Editing a minibinder against sorting nexin-3

The binder covered a stretch of beta sheet and its adjoining loops on sorting nexin-3 from Microsporidia. This surface combined valines, a proline, a cysteine and a tyrosine with polar and charged side chains. The binder itself was a helical protein of 65 residues.

Target sequence: MEEKSVLEITIPGSRNVQNKYTEYEVVCVTNSRSFRKCYTKVFRRYSDFHRLHCRLKYLMKVLPEFPRKRWNKMSREVVEERVRMLTVYMRFVCDQLLRSREGVEKIEADIVAFIQGRSSVPET

Starting binder: MISDEEFERIGKLALELIFLNARTTEEFKERVEELYDDMKGYPGFSFFAKMSIDELVKLYEKYRQ

The predicted pose of the binder on its target:
């Protein structure tokens, strides 16, 4: 019960940046010592998630569906779909990290880099 | 869009982890201040943040003896 490993990533919302792209709020709550803080919030674009996906697909046998690139990326329907799909995607990855005992250091490093790496636009 | 219930759960989890992992009272206060500041903009904040930061610091100090 105590000292349960926690790594939860959720996407509580998104915002429109100058009608040019969507930023997704990414909240991470964890007790992993690989992270500097137990709670972080960063903004990430679809392309940031896609870059992470491209690394993870070489490390994991099974991954949830990753949302496709879309020309109408700013539409409410696409943004809502991406929030739903990326949340499922990230939670699956986190769950696999917590359940797995071997070969997970690279996956955790990729998640740490995604969360602690340079944010394109911080919350104002 | 995240539901109020899910937001409340996440906030409580974050607070619990800060409580368990902060090494000093000053670290604890800083982490809780950051958490509260981030979460003020969400509808579930009032249900989550029933204690003031000062009250939380006193509780932290009590348990850390």

Every structure described here, and every gain, loss or lack of change in binding, was computed rather than measured. Each mutant was made from the best design so far, called the current lead, and compared with it.

With E6M and R9K, both in the first helix, the binder was expected to bind less tightly. Binder E6 had formed a salt bridge with target R91, and binder R9 another with target E8, although each also lay near a like charge. Neither replacement held a steady contact, even though lysine kept the positive charge, and binder L17 lost touch with target V6. The bridges were probably worth more than the repulsions cost, and the starting design remained the current lead.

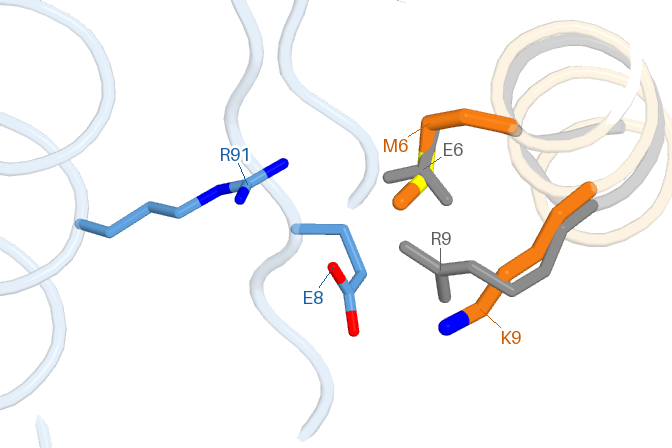
E6M and R9K beside target E8 and R91, with old side chains in gray, new ones in orange and target residues in blue. Throughout, dashed lines are the polar contacts of just the one model drawn; the description keeps to bonds found in a majority of the models.

When L17F in the first helix and L35M in the second were made, the prediction was for far worse binding. Like the leucine before it, F17 lay against target V6, V29, T30, N31 and C38, while M35 still met target Y39. The losses appeared nearby: binder L13 left target V6, and binder D38 lost its hydrogen bond to target Y39. The larger ring may have shifted the helices, but the two edits could not be separated.

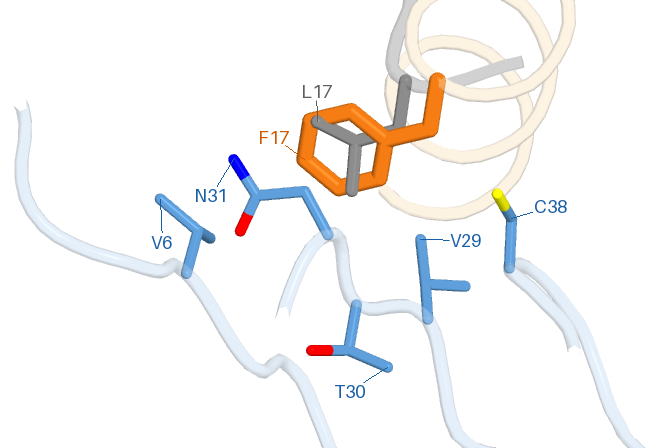
L17F among target V6, V29, T30, N31 and C38.

Following I2W in the opening loop and D38I in the second helix, the binder was predicted to bind much more weakly. Binder I2 had rested on target P12, with a hydrogen bond between their backbones, while binder D38 had hydrogen-bonded to target Y39 and touched target K41. The mutant could not be placed reliably on the target, so its contacts were unknown. Isoleucine cannot replace the aspartate's hydrogen bond, which may have contributed.

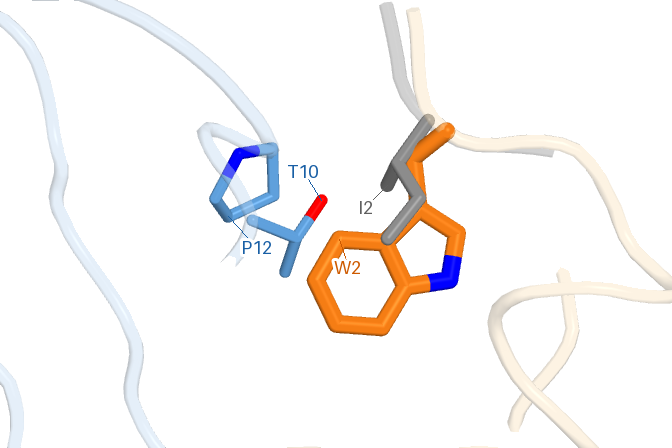
I2W near target T10 and P12.

With I18N, in the first helix, the binder was expected to bind about as tightly as before. Both side chains only grazed target C38, so there seemed to be little contact to lose. The edit was not kept.

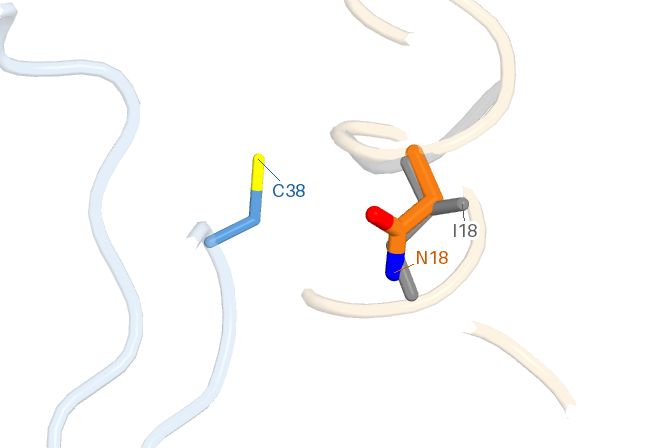
I18N beside target C38.

When L13E was made in the first helix, modelled binding became far worse. The leucine had nestled against target V6, E8 and V29. Glutamate kept only the packing against V29 and brought a negative charge close to target E8, probably adding repulsion to the loss of hydrophobic contact.

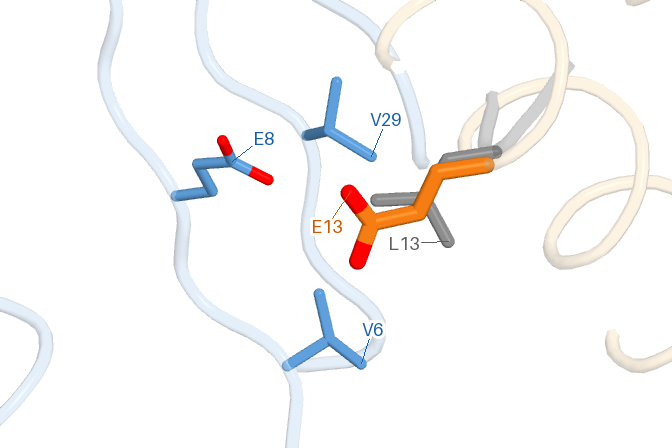
L13E with target V6, E8 and V29.

Following L13Y at the same position, the binder was predicted to bind far more weakly. Tyrosine reached target V6 and V29 but not E8, and binder L17 lost its contact with target V6. Since an uncharged ring also fared badly, this site appeared to favor leucine's shape as well as its nonpolar character.

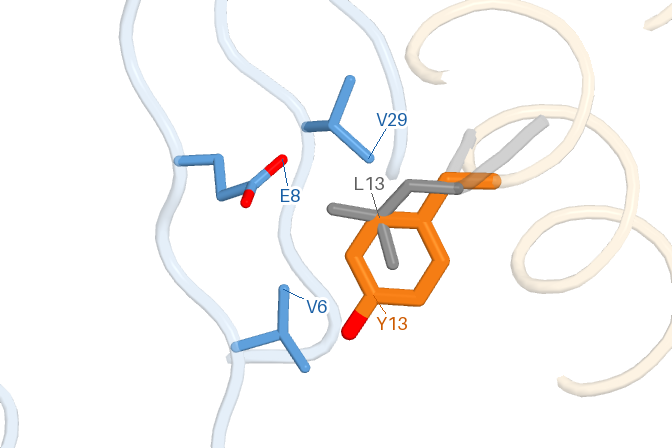
L13Y with target V6, E8 and V29.

With L13P and A14L, the binder was expected to bind much less tightly. Binder L13 had covered target V6, E8 and V29, and its neighbor A14 had sat against target V29 and Y39. No dependable arrangement emerged for the mutant. Proline tends to break helices and leucine needs more room than alanine, so either edit could have been responsible.

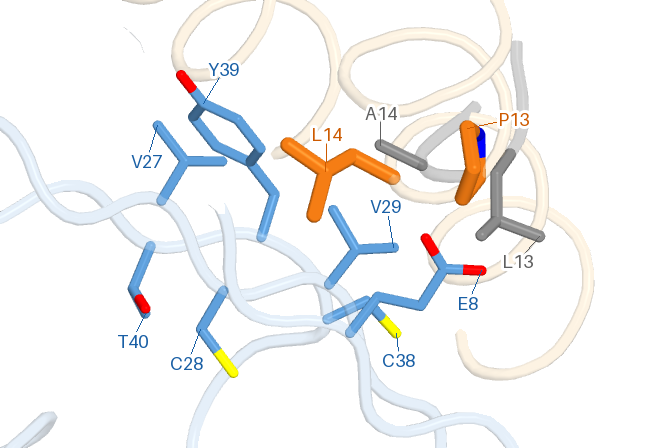
L13P and A14L laid onto the earlier design's pose, near target residues including E8, V29 and Y39.

When L17V was made, the binder was predicted to bind about equally well. Valine gave up target T30 but retained V6, V29, N31 and C38, suggesting that a smaller aliphatic side chain could do most of leucine's work. The current lead kept its leucine.

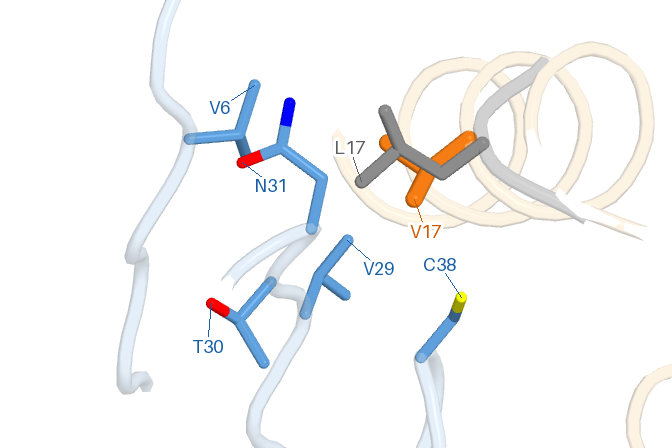
L17V among target V6, V29, T30, N31 and C38.

Following N21Q in the first helix and I53V in the fourth, computed binding was about as strong as before. Binder residue 21 traded target C38 for N31, while residue 53 had no lasting contact in either form. Elsewhere, binder I18 settled against target C38 and binder D38 gained a backbone hydrogen bond with target K41, but binder I10 left target T10. These changes may have cancelled out, and neither edit was carried forward.

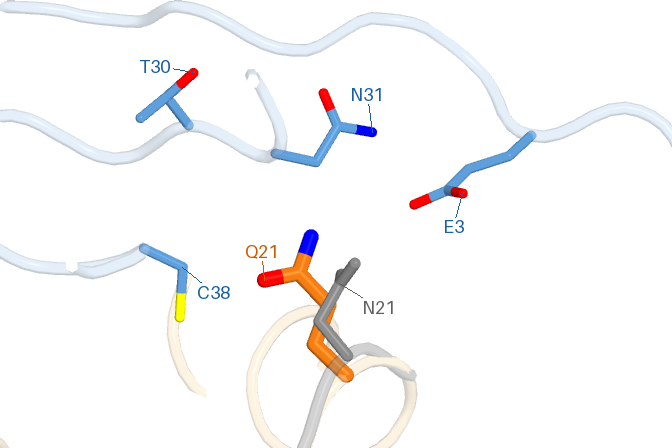
N21Q near target E3, T30, N31 and C38.

With A14I, the binder was expected to bind less tightly. Isoleucine touched target V29 and Y39 as alanine had, but binder L17 lost target N31 and binder N21 lost target C38. A larger side chain at a close approach can act as a wedge, and this one may have lifted the following turns of helix.

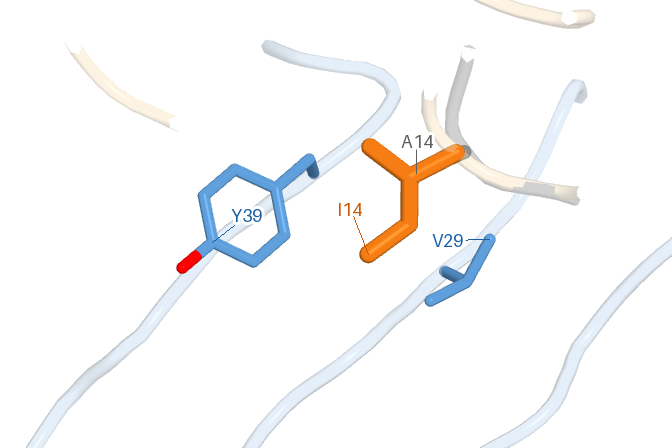
A14I against target V29 and Y39.

When A14W was made together with Y42K, in the loop after the second helix, predicted binding was far worse. Binder Y42 had leaned on target P12 and hydrogen-bonded to target E25, and binder A14 had fitted against target V29 and Y39. The mutant's position was too uncertain to assign contacts. Crowding at position 14 would agree with the earlier mutants, though losing the tyrosine could also have mattered.

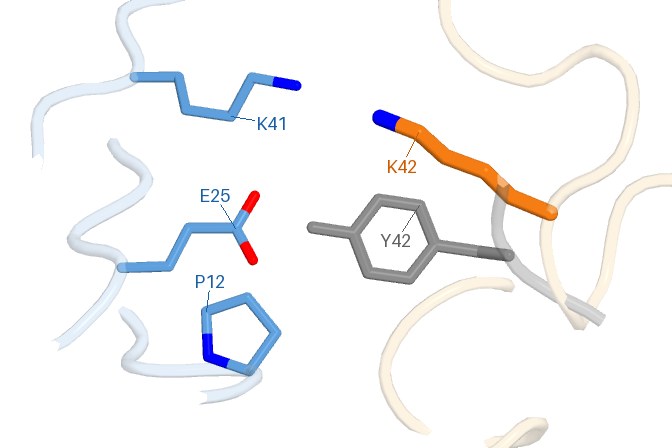
Y42K near target P12, E25 and K41.

Following F7I and N21Y, both in the first helix, the binder was predicted to bind more strongly. Where the asparagine had touched only target C38, Y21 lay against both N31 and C38 and hydrogen-bonded to target E3. Tyrosine suited this polar loop region, offering a broad ring and a hydroxyl at its tip. Binder residue 7 went from no stable contact to brushing target P12. The contacts pointed to N21Y, but no mutant isolated it, and both edits entered the current lead.

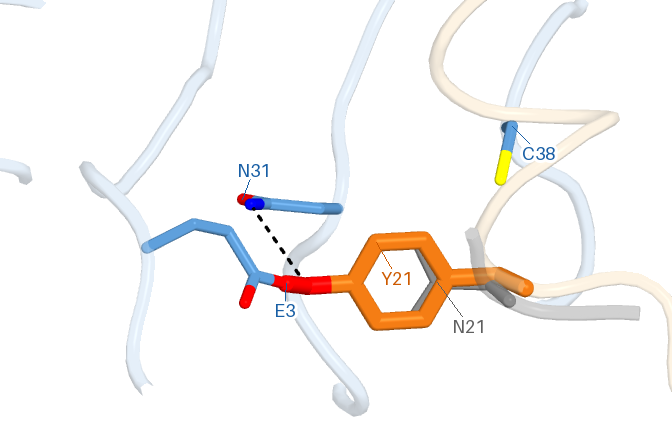
N21Y with target E3, N31 and C38.

With L17G and Y42W, the binder was expected to bind far less tightly. In the current lead, L17 contacted target V6, T30, N31 and C38, while Y42 rested on target P12 and E25 and hydrogen-bonded to E25 and K41. The mutant gave no trustworthy complex. Glycine removed a packing side chain and tryptophan lacked the hydroxyl, so both ends of the interface plausibly suffered.

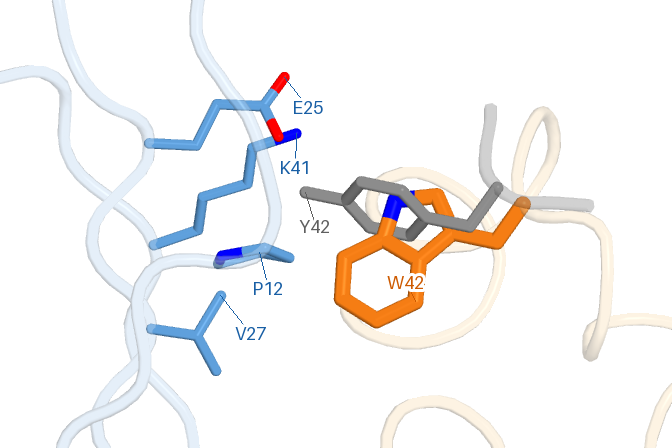
Y42W laid onto the earlier design's pose, with target P12, E25, V27 and K41.

When I18N was made again, now alongside I7 and Y21, the binder was predicted to bind far worse. Binder I18 still only skimmed target C38, and the mutant could not be positioned with any certainty, so the contacts did not explain the drop. An edit tolerated in one sequence was costly in a close relative.

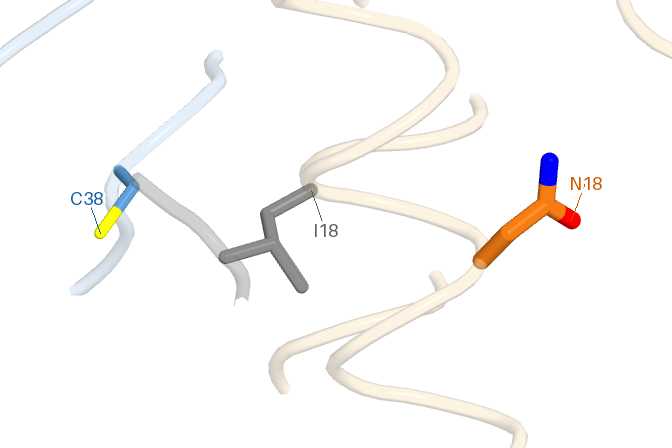
I18N laid onto the earlier design's pose, beside target C38.

Following I2E and L17N, modelled binding was much weaker. Binder I2 had supplied nonpolar contact to target P12, and binder L17 to the patch around target V6 and C38. Polar replacements probably suited these surfaces poorly, although there was no reliable placement from which to check this or apportion the loss.

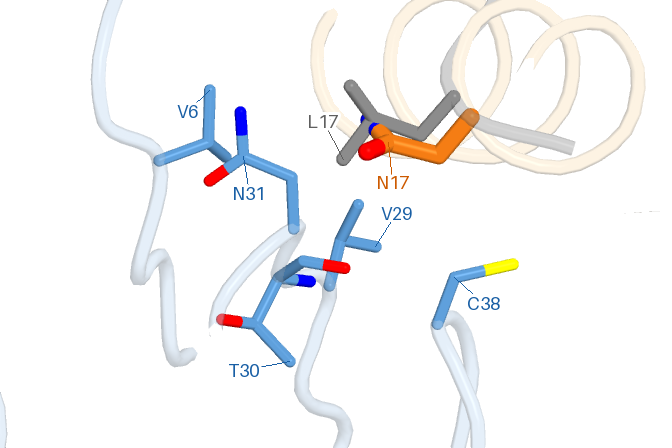
L17N among target V6, V29, T30, N31 and C38.

With L20K, in the first helix, the binder was expected to bind more tightly. Leucine had made no persistent contact, and lysine only just reached target E3. Attraction between opposite charges may have helped, as may replacing a hydrophobic side chain at the rim, but so light a contact left the reason uncertain. This mutant became the current lead.

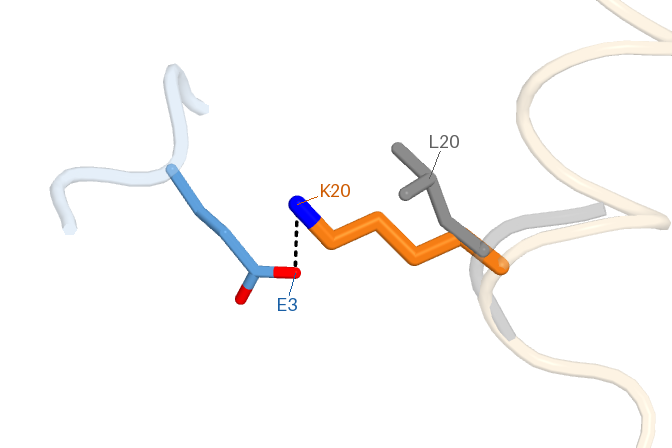
L20K near target E3.

When I2F in the opening loop and R31E in the second helix were made, predicted binding was far worse. Binder F2 kept target P12 and added T10, while binder E31 stayed against target K37 and hydrogen-bonded to the backbone of target C38. Binder I18 also gained packing with that cysteine, but binder Y21 lost it, and binder I10 lost target T10. The new contacts may have displaced more useful ones, though they did not clearly account for so large a drop. Both edits were left behind.

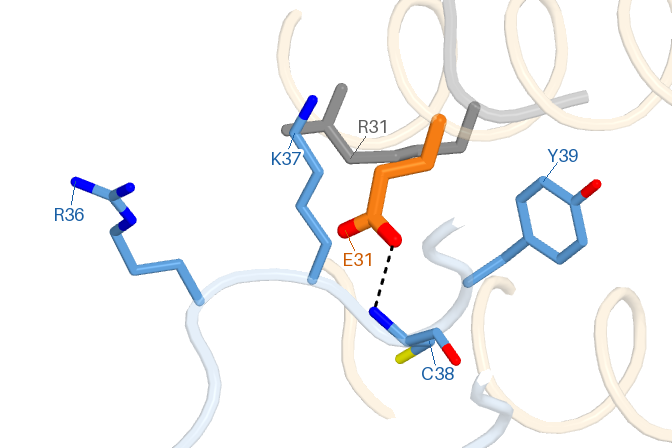
R31E beside target R36, K37, C38 and Y39.

The best design overall carried F7I, L20K and N21Y. It was predicted to bind far better than the start, and its interface was modelled with confidence.

Final binder: MISDEEIERIGKLALELIFKYARTTEEFKERVEELYDDMKGYPGFSFFAKMSIDELVKLYEKYRQ

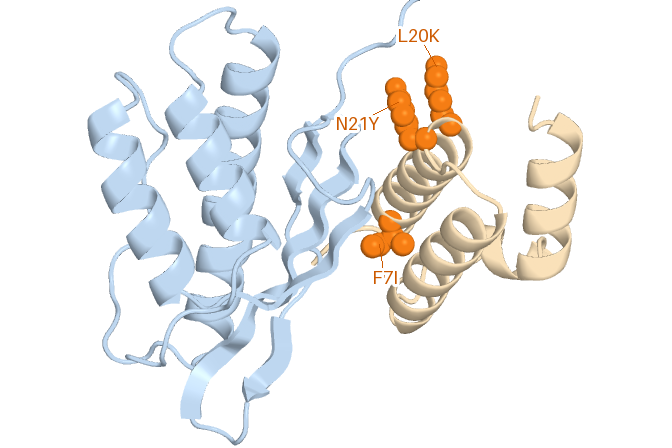
The final complex, with the target in pale blue, the binder in pale orange and side chains that differ from the start as orange spheres.

The predictions favored a compact nonpolar face on the binder's first helix: I10 on target T10, leucine at 13 on target V6 and V29, a small alanine at 14 against target V29 and Y39, and leucine or valine at 17 by target V6, N31 and C38. Near target E3, they favored lysine at binder position 20 and tyrosine at 21, the latter tested with I7. Around this center, the best design retained binder I2 and Y42 on target P12 and binder L35 on target Y39. It also kept hydrogen bonds from binder D38 to target Y39 and from binder Y42 to target E25 and K41, and salt bridges from binder R9 and E34 to target E8 and K37, respectively.

The clearest things to avoid in the binder, according to these predictions, were glutamate or tyrosine at 13, added bulk at 14, and asparagine at 18 once I7 and Y21 were present. Paired edits argued, less directly, against phenylalanine, glycine or asparagine at 17, and against replacing I2, D38, Y42 or the charged pair E6 and R9.